A small serine on one helix of NrdH-redoxin, a small redox protein from Nitriliruptoria, lies beneath a cluster of nonpolar side chains from the starting nanobody. Beside that helix runs a target strand, which the nanobody's CDR3 follows backbone to backbone. All structures here are predictions, and every effect on binding is computed from them, not measured.

Target sequence: MSDAITVYWRPGCGFCSGLLRGLERQELSFGRVNVWDDPDGAAFVRSVAGGNETVPTVRVGDVALVNPTAREVLRTVAEHAPDDLPDDLDPAELELSGPEKLRQRLFG

Starting nanobody: QVQLQESGGGLVQAGGSLRLSCAASGRSFSSATMAWFRQTPGKEREFVAAIFPGGGPPLYADSVKGRLTISRGNAKNTVSLQMNVLKPDDTAVYYCAAIQLRGRIYYFYWGQGTQVTVSS

A model of the two together, with the target as the first chain:
């Protein structure tokens, strides 16, 4: 189990389910923490999210993302924990999507 | 560049008190969350307490609530952890951390740690 990558989630969270499936499709190795069953995990999430128990939250080494897409997670792994990046990852999975490119152009 | 320096660790008897301090230098951390984590050998770092920018209530892990108090100095570059009614289970290396949002990513900056040992 990779200590560099941990996904904090809860039951009944649609964004969590979508993220977990997306990362599994890309064969990323990561730990999972159900914040309803792990008070220390819930406290960690709240320390990142300004007191809120916001899930999904993903830790990648010494950084964290709140409510990320799978592509955001993979880009962060490529930058901050590259040894954990799946060997057969298609480089196109790291590119900004059309909507992400448009948002970047409009909002900078 | 960012530097965090912890101090105040040591050996203390169960039931006793200890005050940890953390000094930040380099970039300003006035907008960062300051936190304490602790770690025992063979385990991941465990959250202890955090104090948020802007003066809201601090956050504590359930295991330390009521016994530990985090505070931030007037210049916001110093954070302290007052530790009361210490238990042997509180024995750990205590790390000061700064958590800073830059773009979409929260960056953790860590000190080198200070050992707290609570004897029974």
């Amino acid at each position: 189990m990779s200590d560099a990558i941990t996904v904090y989630w809860r039951p009944g969270c649609g964004f969590c389910s979508g993220l977990l499936r997306g990362l599994e499709r890309q064969e990323l190795s990561f730990g999972r923490v159900n914040v309803w069953d792990d008070p220390d995990g819930a406290a960690f999430v709240r320390s990142v999210a300004g007191g809120n128990e916001t899930v999904p939250t993903v830790r990648v080494g010494d950084v964290a993302l709140v409510n990320p897409t799978a592509r955001e997670v993979l880009r962060t792994v490529a930058e901050h924990a590259p040894d954990d990046l799946p060997d057969d990852l298609d480089p196109a999975e790291l590119e900004l999507s059309g909507p992400e490119k448009l948002r970047q152009r409009l909002f900078g | 560049q960012v530097q965090l320096q912890e101090s105040g660790g040591g050996l203390v008897q169960a039931g006793g008190s200890l005050r940890l301090s953390c000094a930040a230098s380099g970039r300003s951390f006035s907008s960062a969350t300051m936190a304490w984590f602790r770690q025992t050998p063979g385990k991941e770092r465990e959250f202890v307490a955090a104090i948020f920018p802007g003066g809201g209530p601090p956050l504590y892990a359930d295991s330390v609530k009521g016994r530990l108090t985090i505070s931030r100095g007037n210049a916001k570059n110093t954070v302290s952890l007052q530790m009361n009614v210490l238990k042997p289970d509180d024995t750990a290396v205590y790390y000061c951390a700064a958590i800073q949002l830059r773009g979409r990513i929260y960056y953790f900056y860590w000190g080198q740690g200070t050992q707290v040992t609570v004897s029974s």

Residues are numbered sequentially along each chain, not by an antibody scheme. The serine is the target's Ser47.

## Variant 1: Y106A

The binder's Tyr106, in CDR3, rests against target Val48, Ala64 and Val66, and its backbone hydrogen-bonds to that of Ala64. Y106A is evaluated against the starting design, and the predicted effect on binding is favorable. Ala106 keeps the backbone bond and the contact with Val48. The ring appears dispensable, and a methyl group may let the two strands sit together more easily. This variant becomes the current lead.

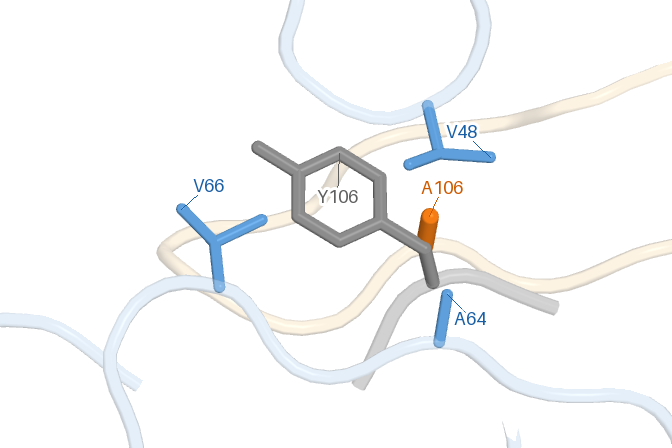
Y106A beside target Val48, Ala64 and Val66, with the old side chain in gray, the new one in orange and target residues in blue. The close-ups each come from a single predicted structure, whose polar contacts are dashed; a bond that most other predictions lack is treated as absent in the text.

## Variant 2: F52S+I99D+L101V

In CDR2, Phe52 covers target Arg46, Ser47 and Gly51. In CDR3, Ile99 touches target Ser47 and Val48, and Leu101 meets Ala49. With F52S+I99D+L101V, engagement with the target likely fades sharply. The prediction finds no reliable binding arrangement. Shrinking nonpolar side chains and placing a charge near a valine could both be costly, but the three effects cannot be separated.

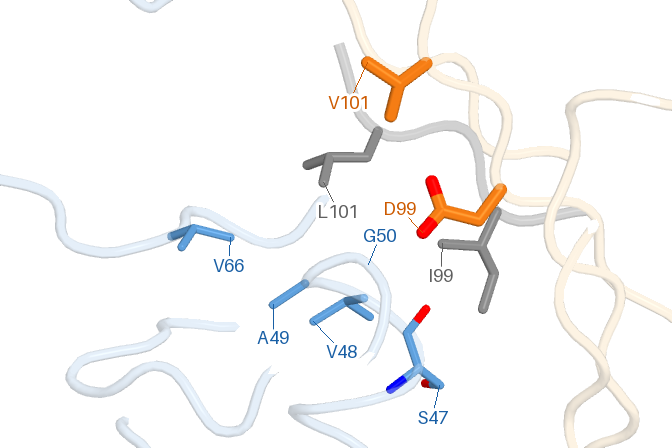
I99D and L101V, laid onto the earlier design's pose, near target Ser47, Val48, Ala49, Gly50 and Val66.

## Variant 3: F52Y

This substitution adds only a hydroxyl to the binder's Phe52, the ring over target Arg46, Ser47 and Gly51. Compared with the current lead, its predicted binding is much worse. Tyr52 hydrogen-bonds to the backbone of Arg46 and still touches Gly51, but leaves Ser47. The hydroxyl may shift the ring or be costly to bury at the tight end of the helix.

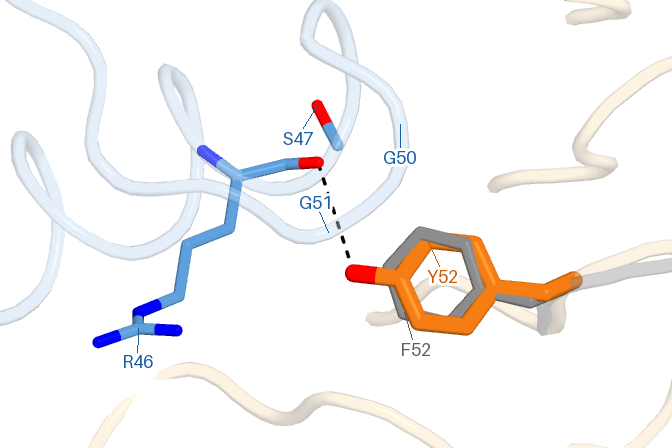
F52Y with target Arg46, Ser47, Gly50 and Gly51.

## Variant 4: F108W

The binder's Phe108, in CDR3, contacts target Phe44, Val48, Asp62 and Val63, and pairs its backbone with that of Asp62. With F108W, affinity will probably fall steeply. No dependable pose emerges. The space between the target's helix and strand is plausibly too small for an indole.

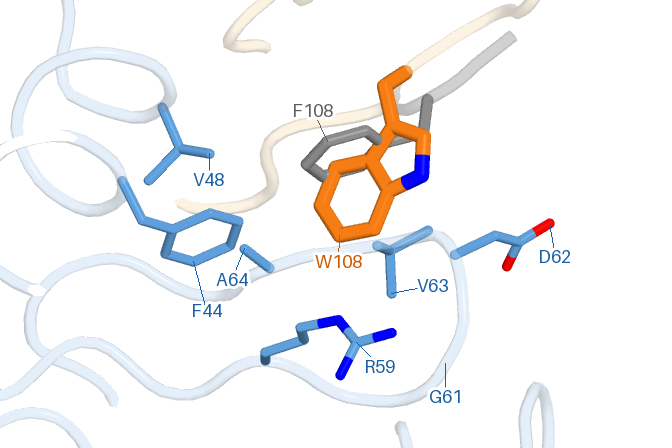
F108W among target Phe44, Val48, Asp62, Val63 and neighboring residues.

## Variant 5: L59S

The binder's Leu59, in CDR2, lies across target Arg46 and Ser47. For L59S, the computed call is worse. Ser59 makes a hydrogen bond to Arg46 but gives up leucine's packing on both residues. The polar contact apparently repays only part of what the shorter side chain loses.

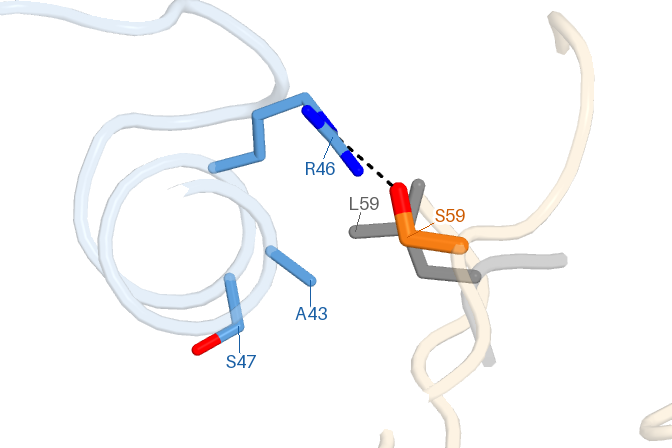
L59S beside target Ala43, Arg46 and Ser47.

## Variant 6: R104G

Arg104, in the binder's CDR3, pairs its backbone with target Val66 and also hydrogen-bonds to the main chain of Val66 and Asn67. It leans on target Val66 and Phe107 and forms a salt bridge with Glu72, though it lies near the positively charged Arg103. The predicted effect of R104G is strongly unfavorable. Of these contacts, Gly104 retains only the backbone pairing. This end of the strand probably needs a side chain to help secure it, and glycine may also loosen the loop.

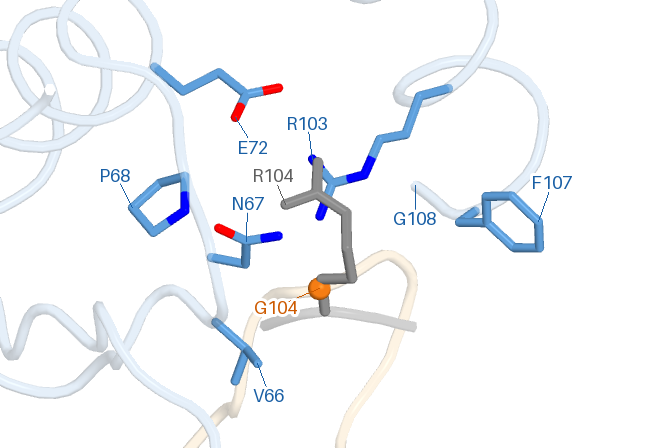
R104G with target Val66, Asn67, Glu72, Arg103, Phe107 and neighboring residues.

## Variant 7: A50L

The binder's Ala50, in CDR2, only grazes target Ser47. With A50L, engagement with the target likely weakens a great deal. Leu50 does press against Ser47, so more contact is not automatically an advantage. A branched hydrocarbon may crowd the serine while offering its hydroxyl no partner.

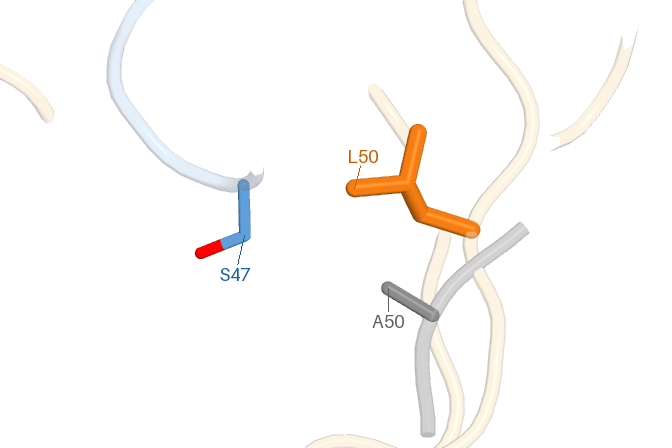
A50L next to target Ser47.

## Variant 8: L59Q

Glutamine now replaces the binder's Leu59 over target Arg46 and Ser47. Against the current lead, predicted binding is about equivalent. Gln59 loses Ser47, but it both lies along Arg46 and hydrogen-bonds to it. Unlike serine, it is long enough to do both, which may explain the even trade. The lead keeps leucine.

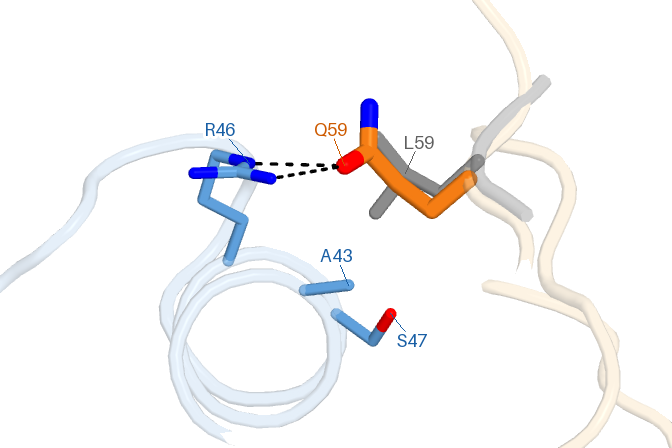
L59Q beside target Ala43, Arg46 and Ser47.

## Variant 9: L59A

The same leucine, resting on target Arg46 and Ser47, is cut back to a methyl group. With L59A, affinity will probably drop substantially. Ala59 touches only target Ala43. The series suggests that this position needs a hold on Arg46: leucine and glutamine pack against it, serine manages just a hydrogen bond, and alanine does neither.

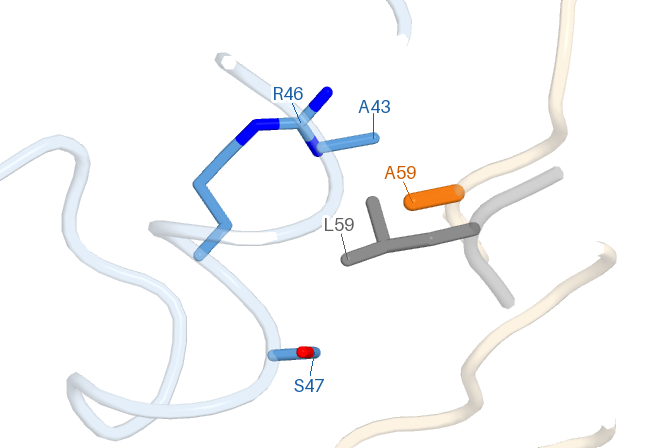
L59A beside target Ala43, Arg46 and Ser47.

## Variant 10: I99T

The binder's Ile99 spans target Ser47 and Val48. The computed call for I99T is far worse. Thr99 keeps Val48 but no longer reaches Ser47, and the binder's Phe52 also slips off that serine. Threonine is branched like isoleucine but shorter and more polar, so it probably fits this part of the helix less closely.

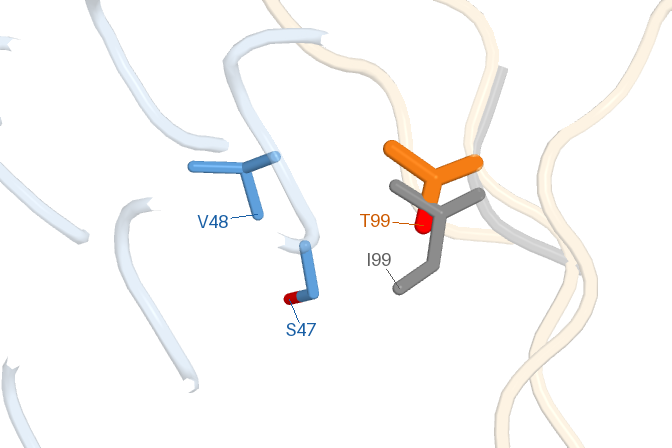
I99T with target Ser47 and Val48.

## Variant 11: R104L

Leucine replaces the binder's Arg104, which bonds to the backbone of target Val66 and Asn67 and pairs with Glu72. The predicted effect of R104L is strongly unfavorable. The complex cannot be modelled with confidence. Leucine supplies bulk but no side-chain hydrogen bonds, which suggests that nonpolar packing alone is insufficient here.

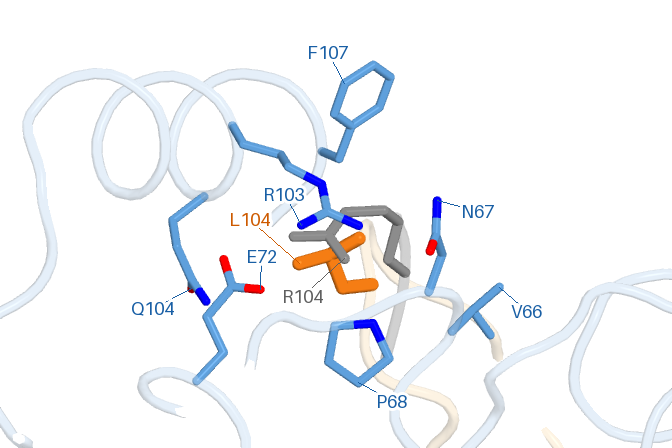
R104L near target Val66, Asn67, Glu72, Arg103 and Phe107.

## Variant 12: R104P

Proline takes the place of the same arginine, whose main chain pairs with target Val66. With R104P, engagement with the target likely falls away steeply. Again, no trustworthy pose is found. Proline lacks both a polar side chain and a backbone NH, and its ring probably disrupts the strand pairing.

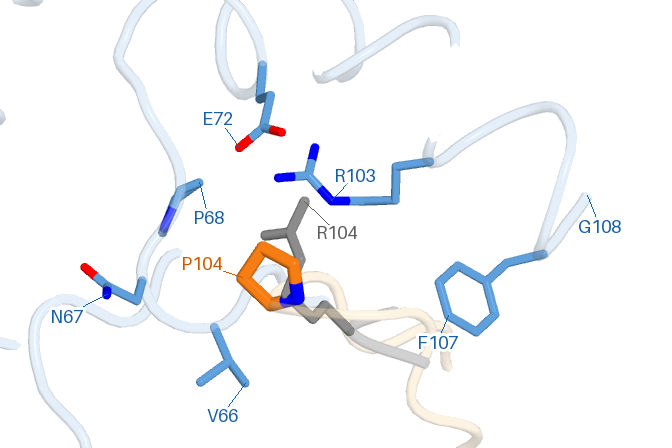
R104P near target Val66, Asn67, Pro68, Glu72 and Arg103.

## Variant 13: F108I

The binder's Phe108 sits among target Phe44, Val48, Asp62 and Val63. Set against the current lead, F108I is predicted to bind better. Ile108 keeps Phe44 and Asp62, including the backbone bond, while releasing both valines. The loss of contacts does not itself explain the gain, but isoleucine favors strand conformations and may fit more comfortably where tryptophan seems too large. The current lead now carries Y106A+F108I.

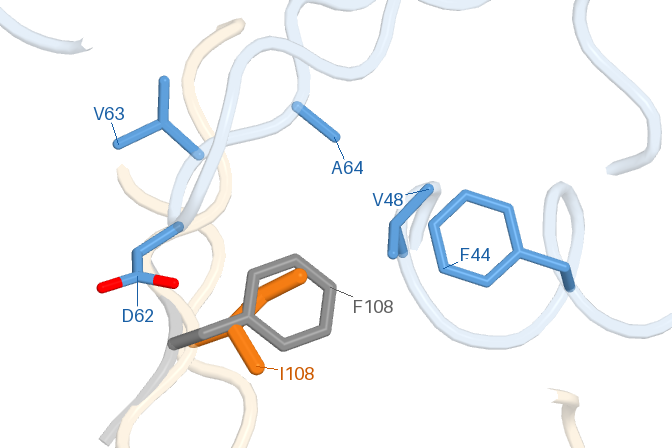
F108I among target Phe44, Val48, Asp62, Val63 and Ala64.

## Variant 14: T33I+I99M+Y107F

The binder's Thr33, in CDR1, just brushes target Ser47. Its Ile99 contacts Ser47 and Val48, and its Tyr107 rests on Val63. With T33I+I99M+Y107F, affinity will probably decrease markedly. The prediction yields no convincing placement. Two substitutions reshape the surface facing Ser47 and the third removes a hydroxyl, but none can be singled out as the cause.

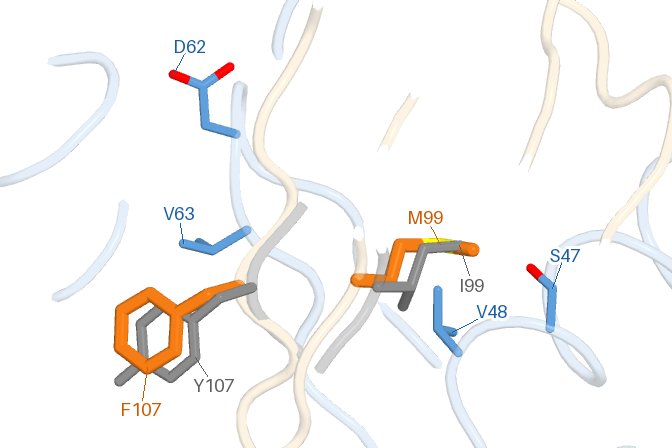
I99M and Y107F with target Ser47, Val48, Asp62 and Val63.

## Variant 15: A50H+F52L+R104N

The binder's Ala50 hardly reaches target Ser47, while Phe52 covers Arg46, Ser47 and Gly51. Its Arg104 holds target Val66, Asn67 and Glu72. For A50H+F52L+R104N, the computed call is better.

His50 lies against Arg46 and Ser47 and hydrogen-bonds to the serine, while Leu52 touches only Gly51. Histidine may supply the polar partner that Leu50 could not, with the smaller residue at 52 making room. Asn104 loses the salt bridge and the bond to Asn67. It keeps its packing and hydrogen bonds with Val66, and it bonds to target Arg103, where arginine faced a like charge.

Hydrogen bonding at 104 may therefore matter more than positive charge. None of the three substitutions is tested alone, so the credit is shared. All three join the current lead.

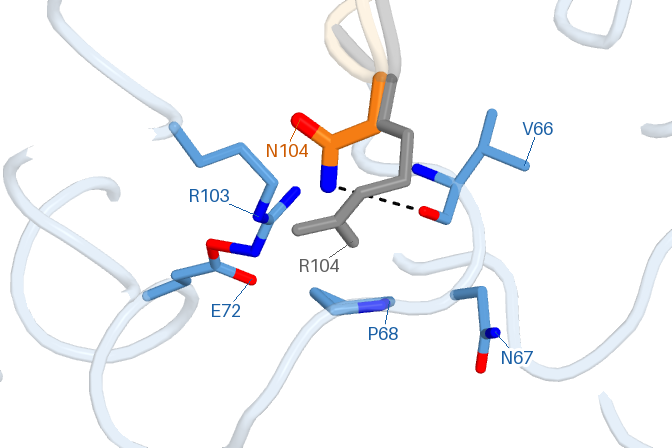
R104N with target Val66, Asn67, Pro68, Glu72 and Arg103.

## Variant 16: T33Q

The binder's Thr33 sits at the fringe of target Ser47. The predicted effect of T33Q is strongly unfavorable. Gln33 skims target Arg46, Ser47, Val48 and Gly50 without settling on any. Meanwhile, the binder's His50 loses its Arg46 contact and its bond to Ser47, and Leu101 leaves Ala49. The longer side chain probably displaces useful neighbors, and the lead keeps threonine.

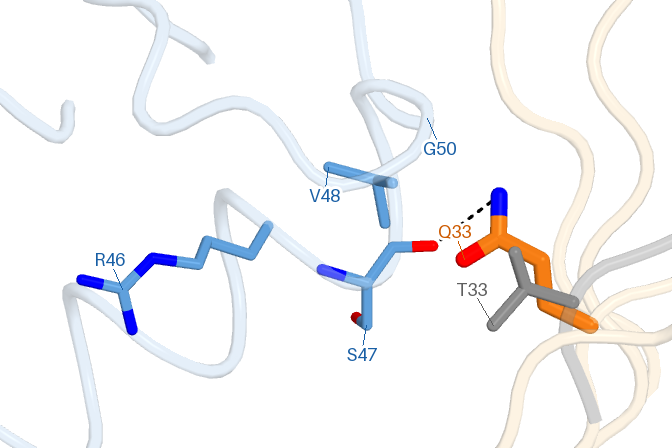
T33Q near target Arg46, Ser47, Val48 and Gly50.

## The resulting design

The best design is variant 15, carrying A50H+F52L+R104N+Y106A+F108I. It is predicted to bind far better than the start, and its interface is modelled with confidence.

Final nanobody: QVQLQESGGGLVQAGGSLRLSCAASGRSFSSATMAWFRQTPGKEREFVAHILPGGGPPLYADSVKGRLTISRGNAKNTVSLQMNVLKPDDTAVYYCAAIQLRGNIAYIYWGQGTQVTVSS

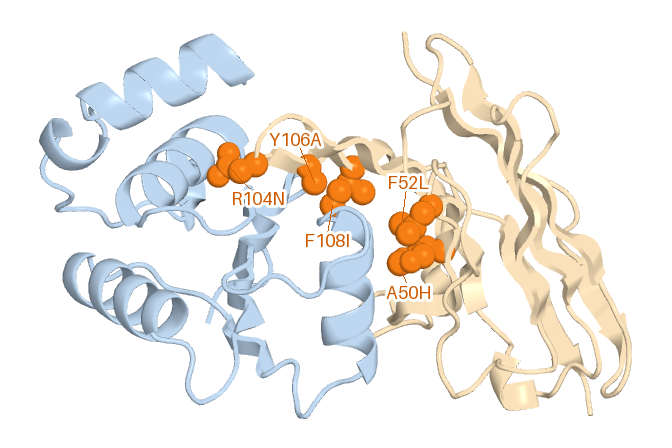
The whole final complex, with the target in pale blue, the binder in pale orange and the side chains that differ from the start as orange spheres.

## What this target wants

Along the target's strand, the predictions favor backbone pairing of binder positions 104, 106 and 108 with Val66, Ala64 and Asp62. Position 106 does well with a small side chain, and 108 with a compact, branched nonpolar one against target Phe44. Position 104 appears to need a hydrogen-bonding side chain, either arginine or, alongside the CDR2 changes, asparagine.

On the helix, the predictions favor isoleucine at binder position 99 over target Ser47 and Val48, and leucine or glutamine at 59 to pack along Arg46. Histidine at 50, bonding to Ser47, and leucine at 52, against Gly51, are supported only in combination with Asn104.

The predictions disfavor crowding around target Ser47 from glutamine at binder position 33, leucine at 50 or tyrosine at 52. They also argue against tryptophan at 108, short side chains at 59, threonine at 99, and glycine, leucine or proline at 104. A new contact or hydrogen bond seems to help only when it preserves the fit of its neighbors.